# Editing a nanobody against a BrnT family toxin

The target is a BrnT family toxin from an unclassified Sphingobium, possibly one domain of the protein.

Target sequence: MRIEYDPSKRQKTLDARGLDFESIVMMFDRFHLIRTDERKDYGEVRYIMLGLLDERPVICVWTPRGDAIRVISMRIADDDEREIYWRELDRSR

Starting nanobody, numbered sequentially like the target: QVQLVETGGGLVQPGGSLRLSCTASGFPSVLYTYTWYRQAPGKQRELVAVIVDEDPFTNYTDSVRGRFTISRDNTKNMVYLQMNSLKPEDTAVYYCNVNGRSSWGQGTQVTVSS

This is the structural model for those sequences.
């Protein structure tokens, strides 16, 4: 899987949150929810993924770029988002 | 109840082609990520290709890029993996999945041998 990102933002996110943009490939391997990001007109399709890294629910925003995934941001899910993740995982079983 | 059924595997010579199919039933109508994985004997299951349903985006592991094509037929709830220029290294059981669910089908065996 080909992944792009802003290297400075990747490093800041890794330092501040312990989350590596490269790890998005692992999020596809575990249960995840995905929707389009309709908060703004970005001029491009953006996806919001709620998935799992190191057994923790994570929100990742990304966009297609040709045949690559460009990672825009990554953060630990908040309490409401974590509850949604575990509830929907149970329902998916 | 989600069910995944993989078909289309077989024995093929190097350089040949196969088309794998995945039928998926029991899914509600929402945005999905469909994936093909493969597992060779003694190896871990690895991601091969992904397609995101709404405005179709595809991605591939580097070893298959340019040779394999993932596609979806929305009218039939089918996901396909077209495999061209097959190599012995592509020999594996192939599995499809939806949104990284923990339940797996039986898979379909692909054997590339002279």
């Amino acid at each position: 899987m080909r992944i792009e990102y802003d290297p400075s933002k990747r490093q800041k996110t890794l330092d501040a949150r312990g989350l590596d943009f490269e790890s998005i490939v692992m999020m596809f391997d575990r249960f995840h929810l995905i929707r389009t990001d309709e908060r703004k007109d970005y001029g491009e399709v953006r996806y919001i993924m709620l998935g799992l890294l190191d057994e923790r629910p994570v929100i990742c925003v990304w966009t297609p770029r040709g045949d690559a995934i460009r990672v825009i941001s990554m953060r630990i899910a908040d309490d409401d988002e974590r509850e949604i993740y575990w509830r929907e995982l149970d329902r998916s079983r | 109840q989600v069910q995944l059924v993989e078909t289309g595997g077989g024995l093929v010579q190097p350089g040949g082609s196969l088309r794998l199919s995945c039928t998926a039933s029991g899914f509600p109508s929402v945005l999905y990520t469909y994936t093909w994985y493969r597992q060779a004997p003694g190896k871990q299951r690895e991601l091969v290709a992904v397609i995101v349903d709404e405005d179709p985006f595809t991605n591939y592991t580097d070893s298959v890029r340019g040779r394999f094509t993932i596609s979806r037929d929305n009218t039939k709830n089918m996901v396909y993996l077209q495999m061209n220029s097959l190599k012995p290294e592509d020999t594996a059981v192939y599995y499809c999945n939806v949104n990284g669910r923990s339940s797996w089908g039986q898979g379909t065996q692909v054997t590339v041998s002279s």

All structures and binding effects here are computed predictions, and experiments might show something different.

## T33S and N59K

The first mutant carries T33S and N59K, and its predicted affinity falls. The binder's Thr33, in CDR1, rests against target Phe28 and His32 and hydrogen-bonds to the histidine. Asn59, in CDR2, touches target Met1 and bonds to the backbone of Asp67. Serine gives up a methyl group and lysine replaces a short amide with a long, charged chain, so either could loosen the fit. The mutant cannot be placed reliably on the target, and the starting sequence remains the working design.

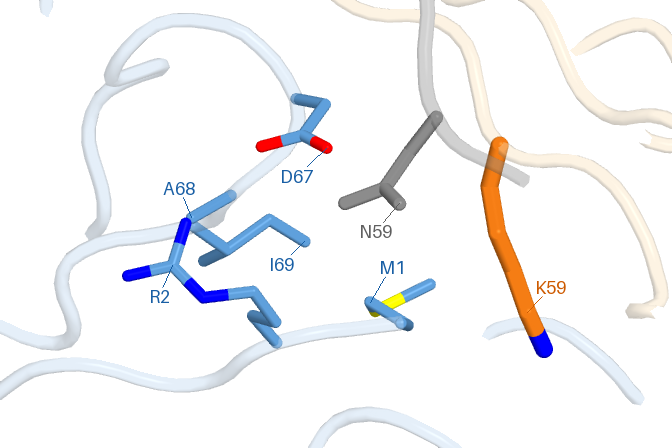
N59K near target Met1, Asp67 and Ala68, with the old side chain gray, the new one orange and target residues blue. Each close-up shows one of several predicted models, with close polar atoms joined by dashes; some don't hold up in repeat predictions, and the text doesn't count them.

## T33V, F57V and N99D

With T33V, F57V and N99D, predicted affinity falls steeply and no dependable binding geometry emerges. Valine mimics the shape of Thr33 but lacks its hydroxyl. At CDR2 position 57, it is probably too small to replace a ring that covers target Trp62, Pro64, Ala68 and Ile69. Aspartate puts a charge where CDR3's Asn99 makes close hydrogen bonds with target His32. Any of the three may contribute.

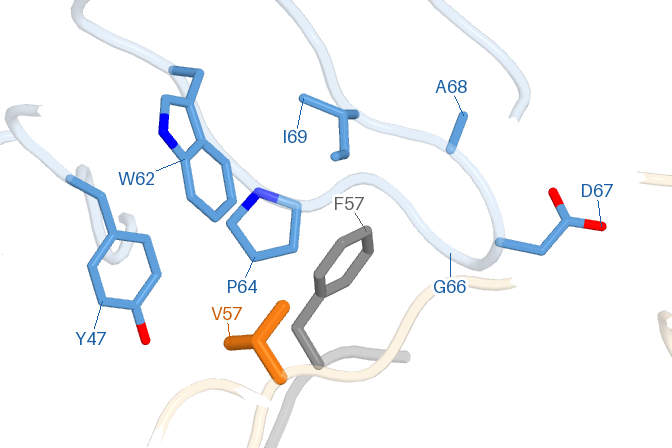
F57V beside target Trp62, Pro64, Ala68 and Ile69.

## L31F, V50N and V52A

L31F, V50N and V52A together bring a large fall in predicted affinity. In the working design, Leu31 of CDR1 lies against target Ile34 and Arg35, while in CDR2 Val50 meets target Phe28 and Val52 meets Tyr47 and Trp62. The edits make these hydrophobic residues bulkier, polar and smaller, respectively. Poorer packing is a plausible cause, though the mutant's position is too uncertain to inspect.

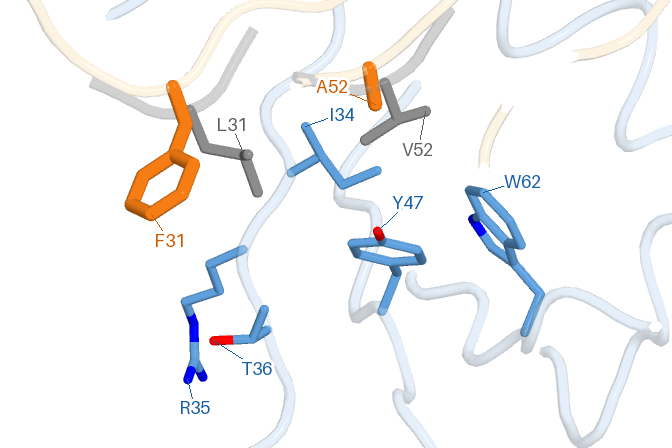
L31F and V52A overlaid on the earlier design's pose, near target Ile34, Arg35, Tyr47 and Trp62.

## T33V, E54G and R101F

Predicted affinity falls for T33V, E54G and R101F, again without a well-defined complex. The binder's Glu54 has no lasting contact to lose, although glycine may make CDR2 more flexible. The other edits remove polar groups from two hydrogen-bonding residues: Thr33, which bonds to target His32, and CDR3's Arg101, which bonds to the backbone of target Ser92.

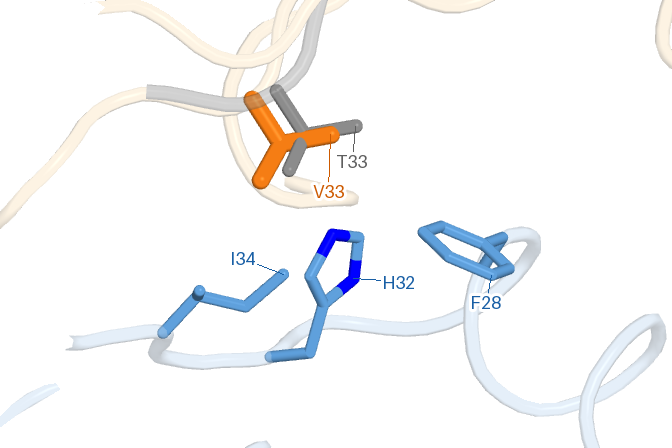
T33V among target Phe28, His32 and Ile34.

## P28T, L31I and Y32E

The CDR1 edits P28T, L31I and Y32E leave predicted affinity about level. Binder positions 28 and 32 make no persistent target contact before or after. Ile31 keeps leucine's contacts with target Ile34 and Arg35 and adds Tyr47, a modest change that suits an exchange between similar aliphatic side chains. The edits are not kept.

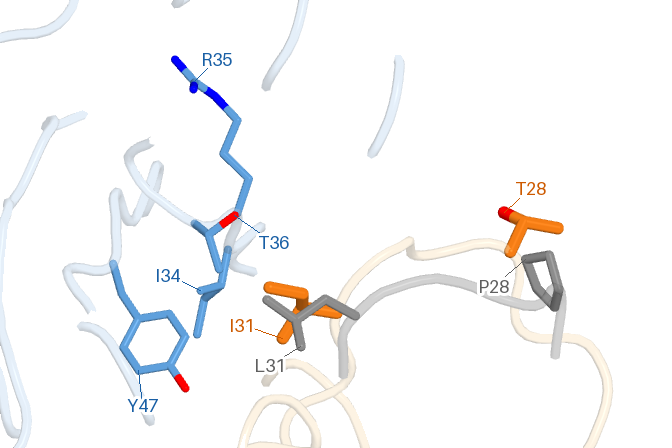
L31I and P28T, shown with target Ile34, Arg35, Thr36 and Tyr47.

## E54Y, D55N and F57W

Predicted affinity rises when CDR2 receives E54Y, D55N and F57W. Unlike the glutamate before it, Tyr54 engages the target, lying against Thr36 and bonding through its own backbone to Tyr47. Position 55 loses its backbone bond to that tyrosine and touches target Val45 instead. Trp57 still covers target Trp62, Pro64 and Ile69, trading Ala68 for Met1.

The binder's framework pays a price: Leu47 and Tyr60 lose target Met1, and Asp62 loses its salt bridge with target Arg2. The added aromatic packing may outweigh these losses. All three edits enter the working design.

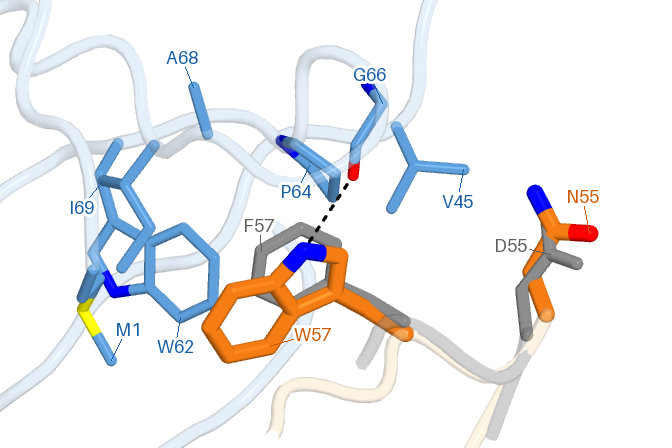
F57W and D55N with target Met1, Val45, Trp62, Pro64 and Ile69.

## T33L, D53G and S102R

For T33L, D53G and S102R, the fall in predicted affinity is large. Leucine is bulkier than the binder's Thr33 and cannot reproduce its side-chain bond to target His32. Asp53 in CDR2 only grazes target Tyr47, and Ser102 in CDR3 has no regular partner. That makes position 33 a natural suspect, but the mutant has no trustworthy placement to confirm it.

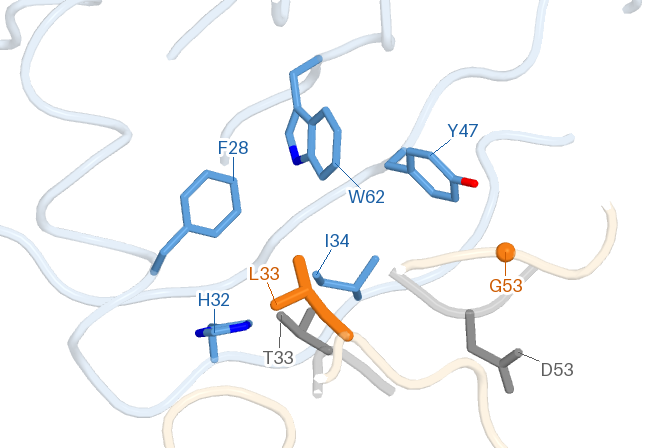
T33L and D53G near target Phe28, His32 and Tyr47.

## V52L and N55T

V52L and N55T make predicted affinity fall. The longer Leu52 keeps target Trp62 but loses Tyr47, while Thr55 touches Tyr47 in place of Val45. Three other binder residues lose partners: Leu31 parts from target Tyr47, Tyr54 from Thr36 and Trp57 from Trp62. This spread suggests that the new shapes disturb how the loops sit against the target's strands.

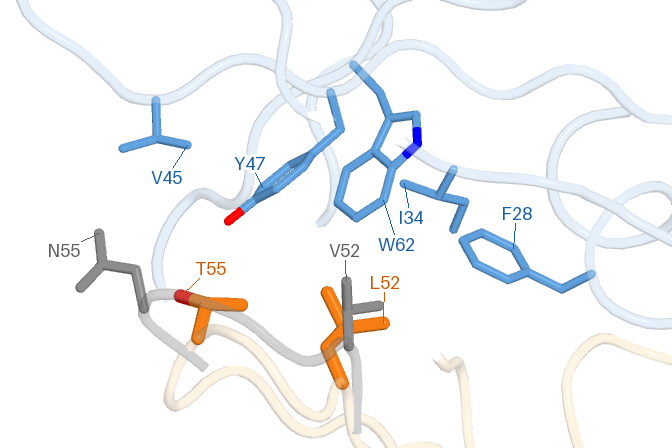
V52L and N55T beside target Val45, Tyr47 and Trp62.

## V52F, W57M and G100I

Combining V52F, W57M and G100I sends predicted affinity far down, with no convincing docked structure. Phenylalanine may crowd the binder's site 52 against target Tyr47 and Trp62, and methionine removes the flat ring that covers target Pro64 and its neighbours. Gly100 in CDR3 pairs its backbone with that of target Phe31, a close approach that branched isoleucine could obstruct.

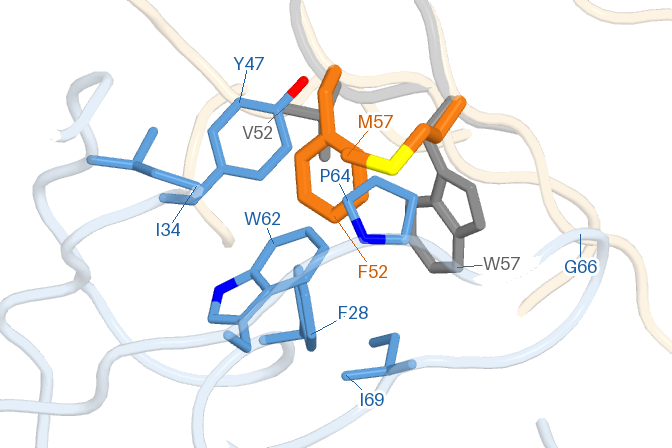
W57M and V52F superimposed on the earlier design's pose, near target Tyr47, Trp62, Pro64 and Ile69.

## F27I and L31W

With F27I and L31W in CDR1, predicted affinity rises. Position 27 stays clear of the target, but position 31 changes partners entirely. Leucine lies against target Ile34, Arg35 and Tyr47, whereas tryptophan meets Phe31 and Ser92 and hydrogen-bonds to Glu88. Its broad ring and NH group suit this mixed aromatic and polar surface.

The binder's Pro28 now reaches target Arg91, and Asn99 leans on target Phe31. Meanwhile Thr33, Val52 and Asn55 lose packing against target Phe28, Trp62 and Val45, respectively. The new hold on the target's C-terminal helix may explain the gain, and both edits are carried forward.

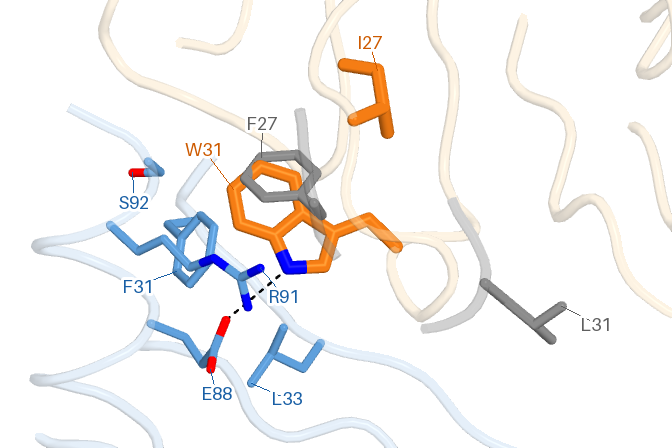
L31W and F27I, with the old binder laid onto the new pose, near target Phe31, Glu88, Arg91 and Ser92.

## Y54R, N99R and G100N

A sharp fall in predicted affinity follows Y54R, N99R and G100N, and the binding mode becomes uncertain. Arginine replaces the binder's ring against target Thr36. The other edits enlarge both CDR3 residues whose backbones pair with target Phe31 and His32. Backbone bonds need precise spacing, so larger side chains could disrupt them even though the bonding atoms remain.

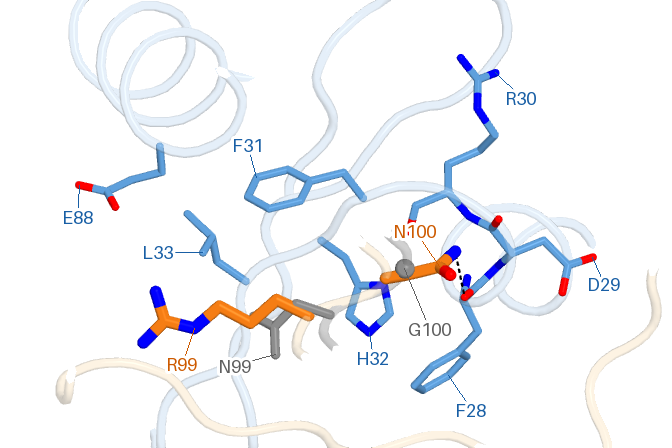
G100N and N99R beside target Phe31, His32 and Leu33.

## Y32V, N55D and W57F

The next mutant has Y32V, N55D and W57F, and predicted affinity rises. Binder position 32 only brushes target Ile34 before and after, as position 55 does Val45 and Tyr47. Phe57 covers target Trp62, Pro64 and Ile69 and regains Ala68. Elsewhere, the binder's Thr33 and Val50 gain packing against target Phe28, and Tyr54 gains a bond to the backbone of target Ile34.

The benefit seems to come from better overall seating, and all three edits join the working design. Positions 55 and 57 are now back to their starting residues, leaving only Tyr54 from the earlier trio of CDR2 edits.

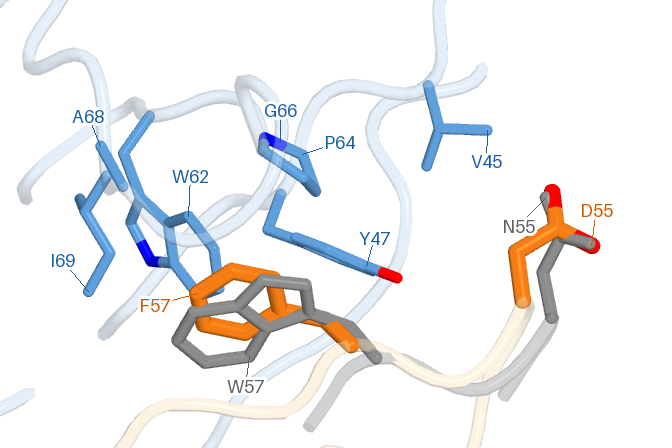
W57F and N55D with target Val45, Tyr47, Trp62, Pro64, Ala68 and Ile69.

## S29L, W31L and S102D

Predicted affinity hardly moves with S29L, W31L and S102D. Binder positions 29 and 102 remain without steady partners. Tryptophan's contacts with target Phe31, Arg91 and Ser92 give way to leucine's with Ile34, Arg35 and Tyr47. The binder's Val52 and Tyr54 lose target Ile34, but Tyr54 gains Val45 and Arg101 gains target Phe31. These exchanges may roughly cancel, and tryptophan appears replaceable in this setting. The working design is unchanged.

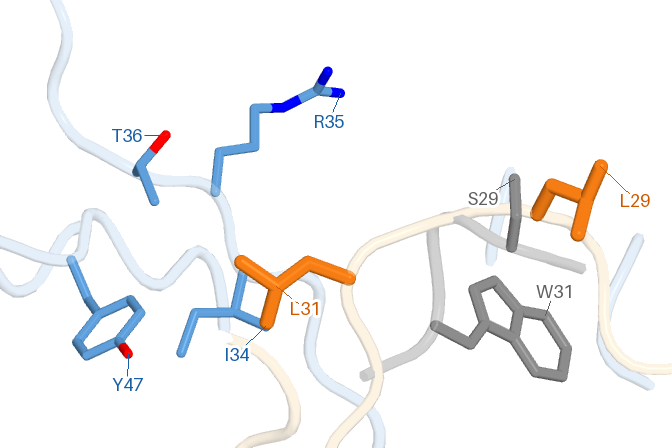
W31L and S29L, with the old binder overlaid on the new pose, near target Ile34, Arg35 and Tyr47.

## W31L, V50A and R101K

When W31L comes with V50A and R101K, predicted affinity falls a long way and no reliable pose is found. Alanine shortens the binder's reach toward target Phe28, and lysine keeps the charge but loses the guanidinium of the residue that bonds to target Ser92. Since the previous mutant tolerates Leu31, suspicion shifts toward these companions or the combination.

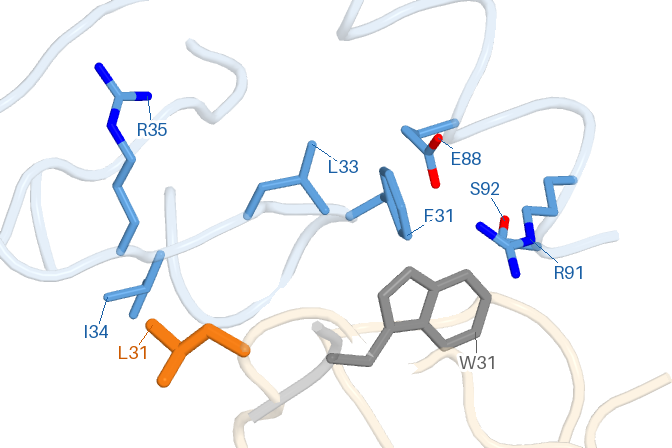
W31L placed on the earlier design's pose, beside target Phe31, Arg91 and Ser92.

## P28T and S102D

P28T with S102D produces a large fall in predicted affinity. The binder's Thr28 fails to keep proline's contact with target Arg91, while position 102 stays off the interface. Trp31 shifts from target Phe31 and Ser92 toward Arg35, and Tyr54 loses packing on target Ile34. New contacts from binder Arg65 to target Asp67 and from Arg101 to target Phe31 do not compensate.

Both edits appear in earlier neutral mutants, but P28T did so when proline had no target contact. Its rigid ring may now help hold CDR1 against the helix.

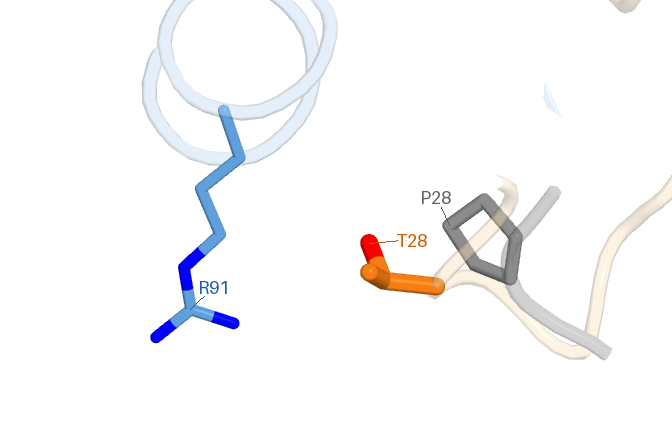
P28T beside target Arg91.

## P28T and W31L

Pairing P28T with W31L also makes predicted affinity fall steeply. Both binder positions let go of target Arg91, and Leu31 settles on Ile34 and Arg35 instead of Phe31 and Ser92. Val52 and Tyr54 lose their hold on target Ile34, including the tyrosine's hydrogen bond. Much the same rearrangement is tolerated in the mutant with S29L and S102D, which retains Pro28, so the proline again looks important.

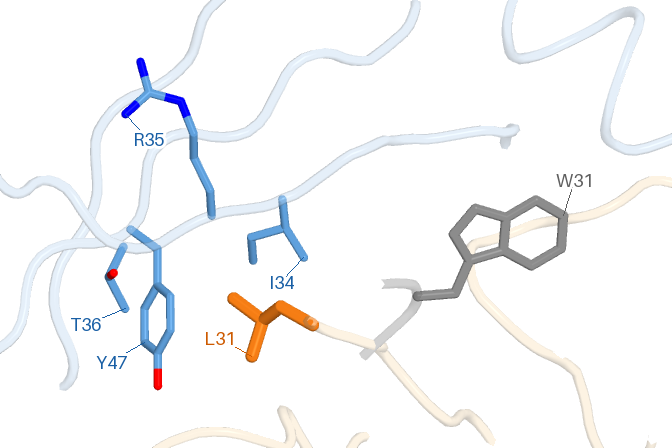
W31L, with the old binder superimposed on the new pose, near target Ile34 and Arg35.

## I27F, P28T and W31L

Under I27F, P28T and W31L, predicted affinity falls, though less than for the last two edits alone. The same contacts with the target's helix and Ile34 disappear, but the binder's Leu31 also reaches target Tyr47 and Arg101 gains target Phe31. Phe27, the only sequence difference from the previous mutant, makes no lasting contact. Its softening effect is presumably indirect.

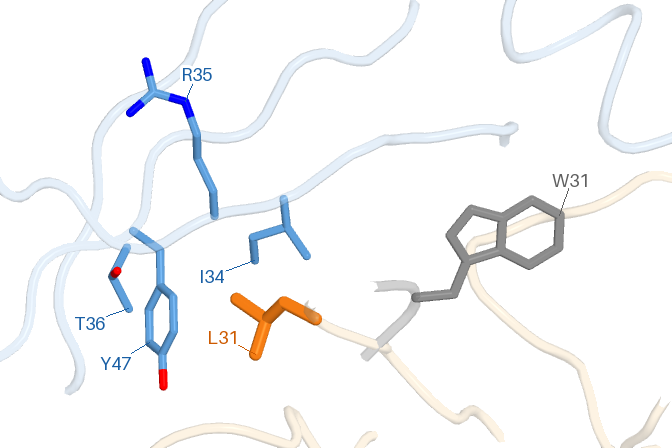
W31L near target Ile34, Arg35 and Tyr47, with the old binder laid onto the new pose.

## V30P and Y54G

V30P and Y54G cause predicted affinity to fall heavily. The binder's Tyr54 spans target Ile34, Arg35, Thr36 and Tyr47 and bonds to the Ile34 backbone, and glycine keeps none of this. Pro30 loses only a glancing touch on Ile34, though it may reshape CDR1. Trp31 moves from target Phe31 and Ser92 toward Arg35 and Thr36, and the binder's Asp55 regains its backbone bond to Tyr47. Losing the tyrosine is the likelier cause.

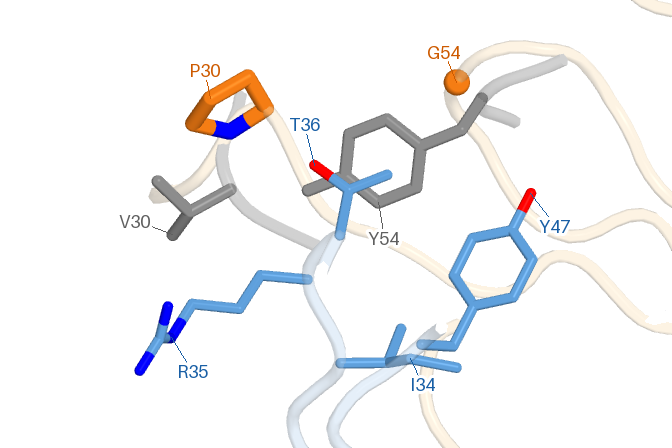
Y54G and V30P with target Ile34, Arg35, Thr36 and Tyr47.

## F57W, N99Y and G100V

Predicted affinity falls sharply with F57W, N99Y and G100V, and the complex cannot be modelled with confidence. Tryptophan at binder position 57 has already fitted against target Trp62, Pro64 and Ile69 in earlier working designs. The likelier trouble is in CDR3, where bulkier residues may prevent the backbone pairing with target Phe31 and His32.

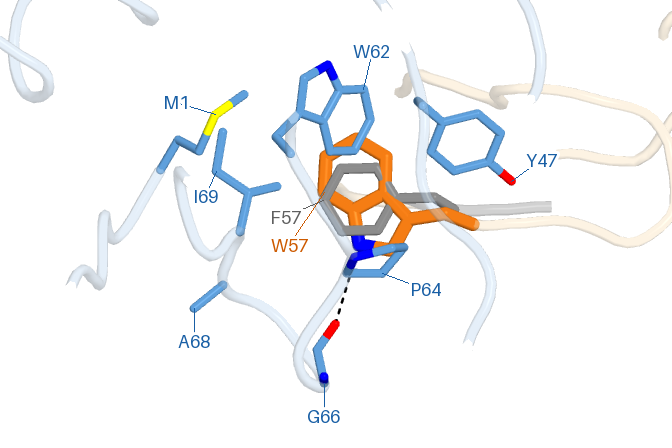
F57W beside target Trp62, Pro64, Ala68 and Ile69.

## The resulting design

The best design is the working design reached with Y32V, N55D and W57F. It differs from the start by F27I, L31W, Y32V and E54Y. Its predicted affinity is far higher than the starting nanobody's, and confidence in its modelled interface is moderate.

Final sequence: QVQLVETGGGLVQPGGSLRLSCTASGIPSVWVTYTWYRQAPGKQRELVAVIVDYDPFTNYTDSVRGRFTISRDNTKNMVYLQMNSLKPEDTAVYYCNVNGRSSWGQGTQVTVSS

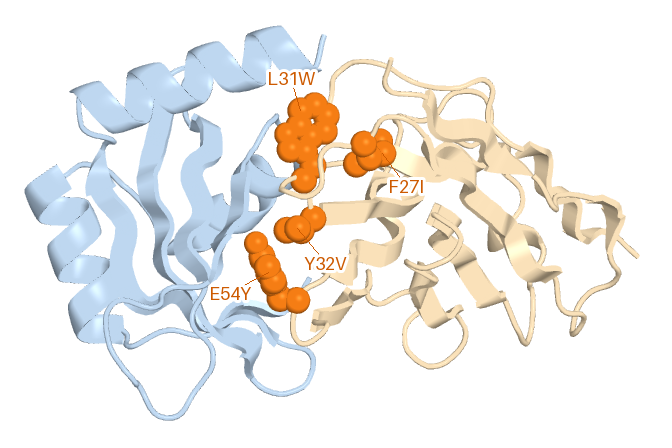
The whole final complex, with the target pale blue, the binder pale orange and the side chains that differ from the start as orange spheres.

## What this target wants from a binder

The predictions favor hydrophobic coverage of the target's strands by CDR2. Tyrosine at binder position 54 spans target Ile34 to Thr36 and Tyr47, and an aromatic ring at 57, phenylalanine in the best design, covers Trp62, Pro64 and Ile69. Compact valines suit 50 and 52, against target Phe28 and the Tyr47 and Trp62 pair.

In CDR1, they favor Pro28 and Trp31 against the helix bearing target Arg91 and Ser92, although leucine at 31 can serve in one combination. Small, hydroxyl-bearing Thr33 suits target Phe28 and His32. In CDR3, Asn99 and Gly100 allow backbone pairing with target Phe31 and His32, and Arg101 bonds to Ser92. Polar binder residues complete the rim: Tyr37 meets target Asp29, Asp62 meets Arg2, and Asn59 and Arg65 meet Asp67.

Because every mutant combines edits, the cautions are inferences. The predictions argue against adding bulk at binder positions 99 and 100, removing the rings at 54 and 57, changing Thr33 or the valines at 50 and 52, and replacing Pro28 once it rests against the target's helix.